# Fitting a nanobody to the helical face of a UPF0251 protein

The site on the bacterial UPF0251 protein HNR50_003469 posed a problem of mixed chemistry. Aromatic and aliphatic side chains lay among charged ones, so a binder had to cover greasy surface while leaving polar groups either a partner or access to water.

Target sequence: MPRRFKHRNCRHLDGDRNFKPSGIPSRELEKVEMKLDEFEALRLCDYDGLSQIEAGEAMGVSRGTVQRLLLSGRKKIVDVLLHSKELVVHNKVINHEADTGQS

Starting nanobody: DVQLVESGGGLVQPGGSLRLSCAASGFTSRILLMGWFRQAPGKEREFIGAIFRGGEEAYYEVSEKGRFTISRDNSKNTLYLQMNSLRPEDTAVYYCAAIVIDPDSNLSAYWGQGTLVTVSS

In silico complex, binder last:
Amino acid sequence: MPRRFKHRNCRHLDGDRNFKPSGIPSRELEKVEMKLDEFEALRLCDYDGLSQIEAGEAMGVSRGTVQRLLLSGRKKIVDVLLHSKELVVHNKVINHEADTGQS
Amino acid sequence: DVQLVESGGGLVQPGGSLRLSCAASGFTSRILLMGWFRQAPGKEREFIGAIFRGGEEAYYEVSEKGRFTISRDNSKNTLYLQMNSLRPEDTAVYYCAAIVIDPDSNLSAYWGQGTLVTVSS
Repeated sequence: MPRRFKHRNCRHLDGDRNFKPSGIPSRELEKVEMKLDEFEALRLCDYDGLSQIEAGEAMGVSRGTVQRLLLSGRKKIVDVLLHSKELVVHNKVINHEADTGQS
Repeated sequence: DVQLVESGGGLVQPGGSLRLSCAASGFTSRILLMGWFRQAPGKEREFIGAIFRGGEEAYYEVSEKGRFTISRDNSKNTLYLQMNSLRPEDTAVYYCAAIVIDPDSNLSAYWGQGTLVTVSS
């Protein structure tokens, strides 16, 4: 049976990443969590300069999936800037069964 | 390092127009997005809008839509702010900012020194 969920190829992070306004302690900031696949789409398209089709090929997803990830990730970055929040990118293993409850 | 230098500020009469520029230098290939902020005397810094390196359209704070246009020339690493129909309330120091991502995926913010725009008759 073909798999319905494909593992999204995302470059590994060496630990979590945080971005926040200087001068305000992290405990006082509202957090915005960015998923690793959202962050990868941003890196591929907005940092590396790939088209959405090329990013889809790199991630193993459709261009439409890249477009949705970009819209979500870009909105989160704008939200952080607009409202002085902290962006958190968690480096976690993308677990196909995380959404289904496998441990 | 990324360095940002704003220019184009000055005195303009109400109803006038002004175009600000922000030239980025240094490791500019690491810029994820660039944006504009402003701070009027005695007021908090306000976000105007930003544009992503791979994006064709800028994101704007809702209240600024229609009078201000952000554009970017990626070949020159320069961000622009076109301001039309200026009002005395637009008097502020205008700041350019960049969000930079390094190869280890750490994010950093860089700010210019600002350029003063005065709208007065």

All structures here were predicted by computation, and the outcomes were calculated from their interfaces, not measured. Each round compared a variant with the template, the best design up to that point. Mutations were always in the binder, and numbering runs sequentially along each chain, without an antibody scheme.

## The loops against the target's helices

In round 1, isoleucine 99 to phenylalanine ranked about level with the starting design, which remained the template. This CDR3 isoleucine had rested against the target's Phe19 and Leu81. The variant could not be placed reliably, so whether the ring did the same job was unclear.

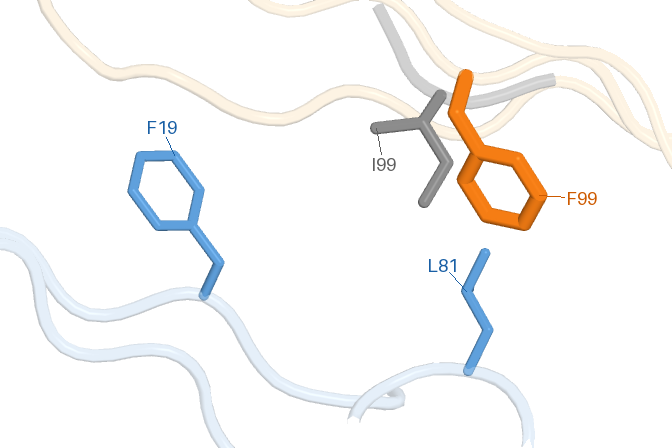
Isoleucine 99 to phenylalanine beside target Phe19 and Leu81, with the old side chain gray, the new one orange and target residues blue. The close-ups each come from a single predicted structure, whose polar contacts are dashed; the discussion ignores those that don't recur across predictions.

Round 2 changed glycine 55 to isoleucine in CDR2 and ranked worse. The glycine had only grazed target Asp46, and the variant's placement was uncertain. A bulky, branched side chain may have been too much for this part of the loop.

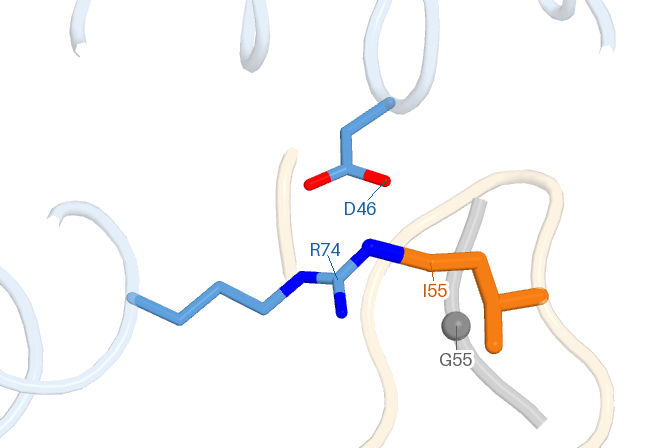
Glycine 55 to isoleucine, near target Asp46 and Arg74.

Phenylalanine 52 to leucine and proline 103 to threonine, paired in round 3, were predicted to weaken binding. The binder's Phe52, in CDR2, had lain against target Leu42, Asp46, Arg74, Ile77 and Val78, whereas the CDR3 proline only brushed target Tyr47. Losing the broad ring seemed the likelier cause, but the mutations were not separated and no dependable pose emerged.

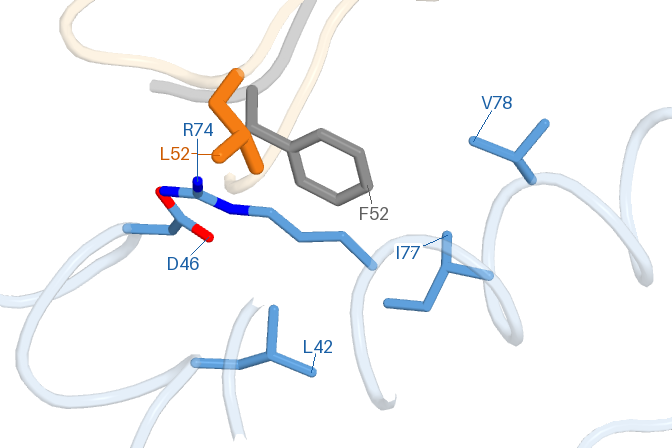
Phenylalanine 52 to leucine, laid onto the template's pose among target Leu42, Asp46, Arg74, Ile77 and Val78.

In round 4, arginine 30 to valine ranked far better and became the template. Both CDR1 side chains leaned on target Tyr47, but valine probably offered the ring a compact nonpolar surface without a long, charged chain to immobilize. The binder's framework residue Phe37 also gained contact with target Leu81.

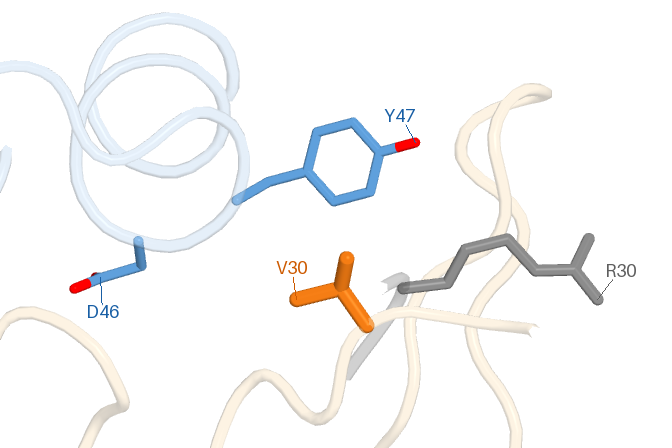
Arginine 30 to valine, beside target Asp46 and Tyr47.

## The target's strand and neighboring helices

Round 5 combined aspartate 102 to serine with leucine 107 to glutamate, both in CDR3, and ranked far lower. The aspartate had scarcely reached target Tyr47, while the leucine had covered Phe19 on a target strand. A charge against that ring was a plausible cost, though with paired mutations and no trustworthy pose the cause stayed open.

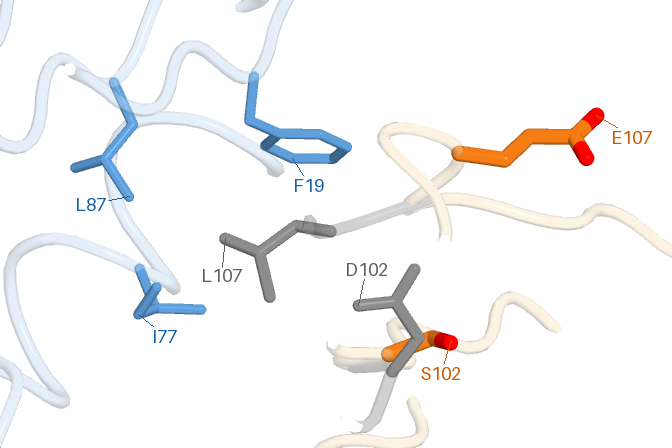
Leucine 107 to glutamate and aspartate 102 to serine, overlaid on the template's pose with target Phe19, Ile77 and Leu87.

Valine 30 to serine with serine 105 to leucine, in round 6, was predicted to be highly damaging. The binder's Ser30 still met target Tyr47 and added a hydrogen bond to its backbone. In CDR3, Ser105 had touched target Phe39 and hydrogen-bonded to Arg43. Leucine lost that bond, although it contacted target Arg11, Leu13, Phe39 and Arg43 and bonded through its backbone to Arg17. The added contacts apparently did not repay what was given up.

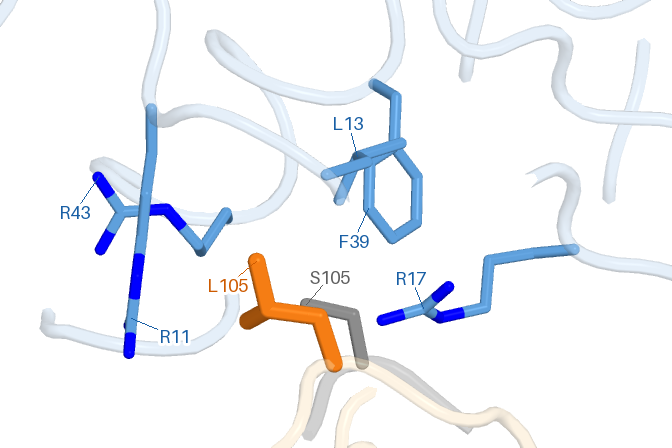
Serine 105 to leucine, among target Arg11, Leu13, Arg17, Phe39 and Arg43.

In round 7, leucine 107 to methionine was predicted to be harmless but was not kept. Methionine covered target Phe19 as leucine had, suggesting that either nonpolar chain suited the ring. The binder's Asn106 lost its hydrogen bond to target Arg17 with no evident net cost.

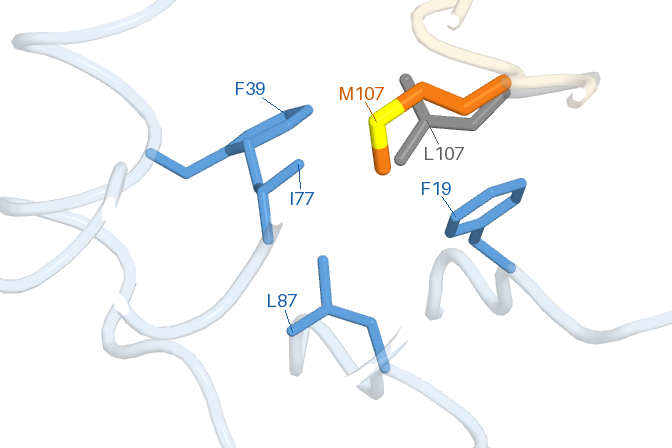
Leucine 107 to methionine, with target Phe19, Phe39, Ile77 and Leu87.

Leucine 33 to arginine, in CDR1, ranked far worse in round 8. The leucine had sat at the fringe of target Ile77 and Leu81. No reliable pose was found for the variant, but a long, charged side chain probably fitted poorly beside those hydrophobic residues.

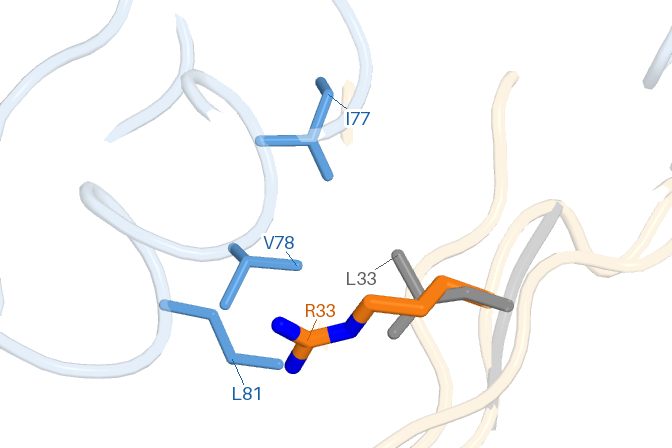
Leucine 33 to arginine, laid onto the template's pose near target Ile77, Val78 and Leu81.

Round 9 changed tyrosine 59 to tryptophan, leaving the ranking about the same and the template unchanged. The larger CDR2 ring kept tyrosine's contacts with target Arg74, Lys75 and Val78 and extended to Leu71, while the binder's Leu107 picked up target Phe39. Tyrosine may already have covered the useful surface.

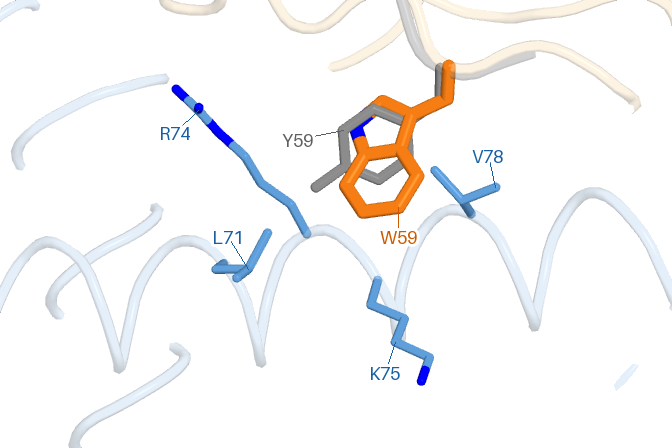
Tyrosine 59 to tryptophan, against target Leu71, Arg74, Lys75 and Val78.

Serine 105 to leucine, alone in round 10, ranked lower. Leucine contacted target Phe39 and Arg43 and made a backbone hydrogen bond to Arg17, but lacked the hydroxyl that probably made serine a good partner for the target's Arg43. The steeper fall in round 6 suggested that serine at binder position 30 had added a cost there.

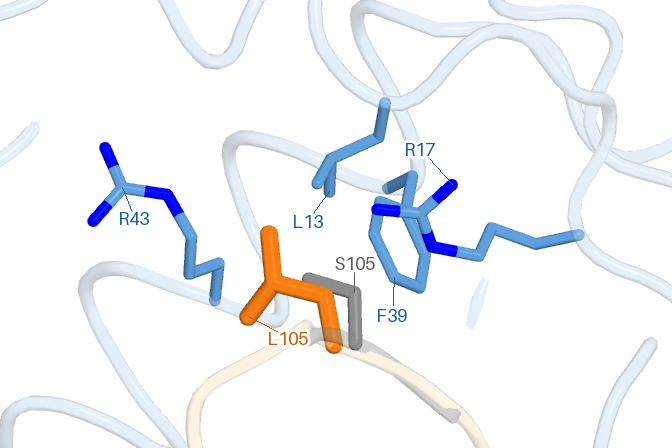
Serine 105 to leucine, with target Leu13, Arg17, Phe39 and Arg43.

## Around the target's Asp46 and Tyr47

In round 11, glycine 55 to alanine was predicted to be helpful and was carried forward. Like glycine, alanine only skimmed target Asp46 and Arg74, and the binder's Ile101 lost contact with target Phe39, so the contacts did not explain the gain. A methyl group might have steadied the loop where isoleucine was too large.

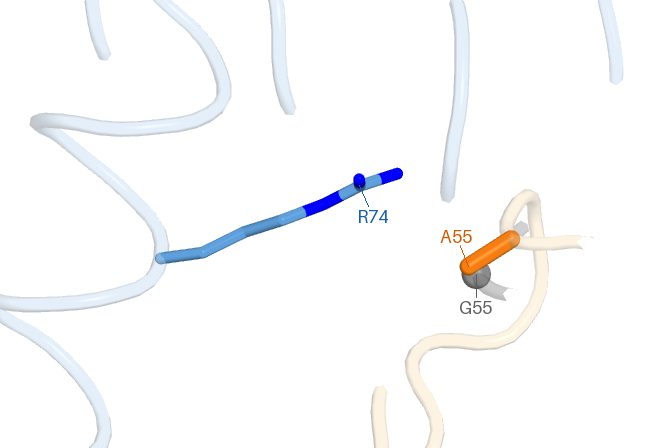
Glycine 55 to alanine, near target Arg74.

Round 12 joined leucine 33 to valine with isoleucine 101 to methionine, and the pair ranked higher, becoming the template. Valine drew back from target Ile77. In CDR3, methionine spread across target Phe39, Arg43 and Tyr47, where isoleucine had met only the tyrosine. The binder's Leu32 and Ala97 gained contacts with target Tyr47 and Leu81 respectively, while its Arg53 lost a hydrogen bond to the backbone of target Asp46. Methionine's flexible reach may have helped, but neither mutation was tested alone.

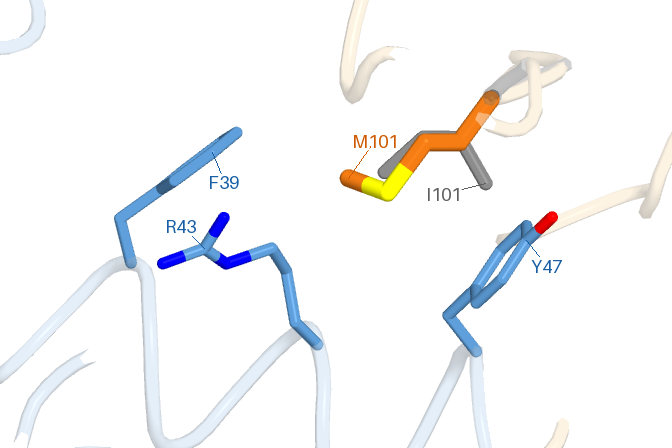
Isoleucine 101 to methionine, beside target Phe39, Arg43 and Tyr47.

Glycine 54 to phenylalanine with serine 105 to tyrosine was predicted to be harmful in round 13. The new CDR2 phenylalanine lay against target Asp46 and Gly49, without glycine's backbone hydrogen bond to that aspartate. Tyrosine bonded to target Arg11 and touched Leu13, Phe39, Arg43 and Tyr47, but gave up serine's bond to Arg43. The binder's Arg45 also left target Leu82. Either lost hydrogen bond could have outweighed the extra packing.

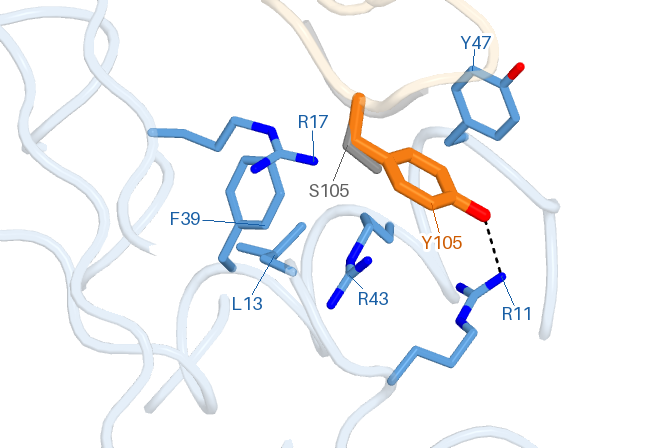
Serine 105 to tyrosine, among target Arg11, Leu13, Arg17, Phe39, Arg43 and Tyr47.

## The CDR2 ring and the tip of CDR3

In round 14, phenylalanine 52 to histidine ranked worse. Histidine kept contact with target Arg74 and Val78 and hydrogen-bonded to the arginine's backbone, but no longer lay against target Asp46 or Ile77. The binder's Arg53 regained its bond to target Asp46, while its Ala97 lost target Leu81. A smaller, more polar ring seemed a poorer cover for this patch.

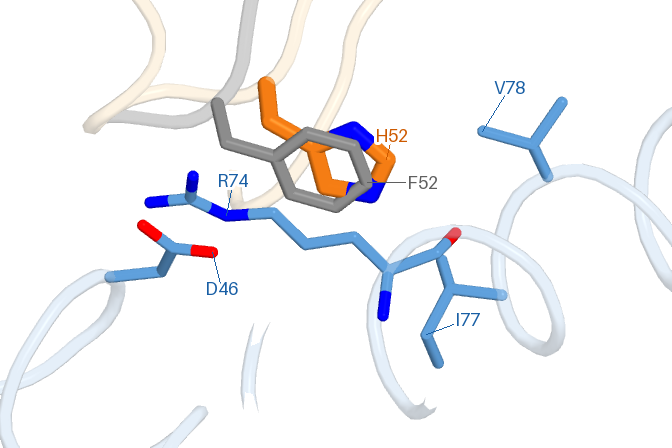
Phenylalanine 52 to histidine, with target Asp46, Arg74, Ile77 and Val78.

Proline 103 to tryptophan made little difference to the ranking in round 15 and was not adopted. Both residues barely reached target Tyr47, so the added bulk presumably went unused. A new salt bridge between binder Asp104 and target Arg17 brought no clear advantage.

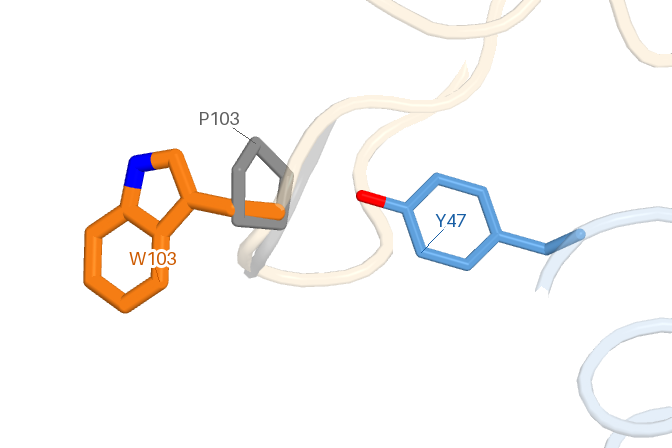
Proline 103 to tryptophan, near target Tyr47.

Round 16 paired valine 30 to isoleucine with phenylalanine 52 to tryptophan and was predicted to be tolerated, without displacing the template. Isoleucine stayed on target Tyr47, and tryptophan traded target Val78 for Leu42. The binder's Arg53 bonded to the backbone of target Asp46 and its Ile99 reached target Ile77, but its Tyr59 lost target Lys75 and Val78, and its Ala97 lost target Leu81. Gains and losses may have cancelled.

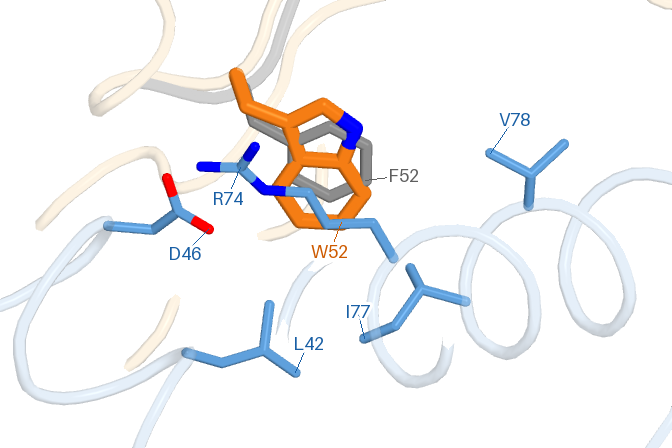
Phenylalanine 52 to tryptophan, among target Leu42, Asp46, Arg74, Ile77 and Val78.

In round 17, valine 100 to threonine with proline 103 to serine ranked alongside the template and was not retained. Neither residue at binder position 100 made lasting contact with the target, and serine, like proline, only brushed target Tyr47. The binder's Arg53 again bonded to the backbone of target Asp46, to no apparent effect.

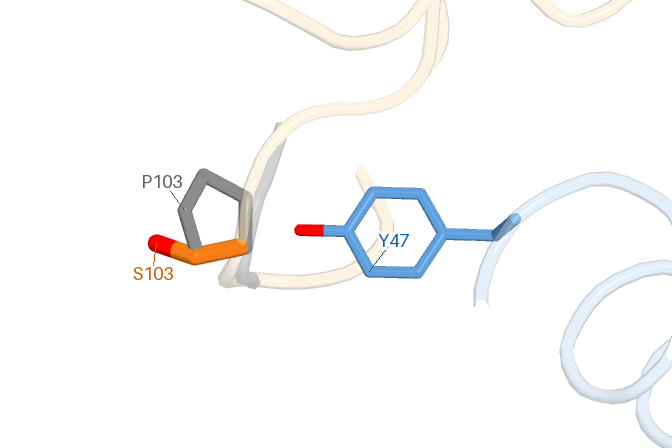
Proline 103 to serine, near target Tyr47.

## The whole interface

The best design came from round 12 and ranked far better than the start, with a confidently predicted interface. It carried arginine 30 to valine, leucine 33 to valine, glycine 55 to alanine and isoleucine 101 to methionine.

Final nanobody: DVQLVESGGGLVQPGGSLRLSCAASGFTSVILVMGWFRQAPGKEREFIGAIFRGAEEAYYEVSEKGRFTISRDNSKNTLYLQMNSLRPEDTAVYYCAAIVMDPDSNLSAYWGQGTLVTVSS

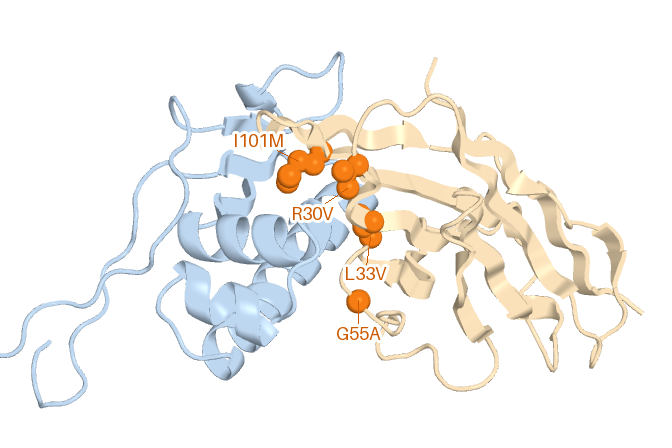
The final complex, with the target pale blue, the binder pale orange and side chains that differ from the start as orange spheres.

The predictions favored nonpolar cover for the target's rings and helices. On the binder, that meant a branched aliphatic residue at 30 against target Tyr47, a large hydrophobic ring at 52 over target Arg74 and Ile77, and leucine or methionine at 107 on target Phe19. Tyrosine or tryptophan served at 59, and methionine at 101 was favored together with valine at 33. The binder's Ile99 and framework residues covered target Leu81 and Leu82 between them.

Near the target's charged groups, the predictions preferred small binder residues: serine at 105 bonding to target Arg43, alanine at 55 and, less certainly, glycine at 54 bonding to target Asp46. Binder positions 100 and 103 appeared permissive. The predictions argued against arginine at 33, a smaller or more polar side chain at 52, bulk at 55 or 105, and probably serine at 30 or glutamate at 107. Extra contacts alone were a poor guide, especially when they displaced an existing hydrogen bond.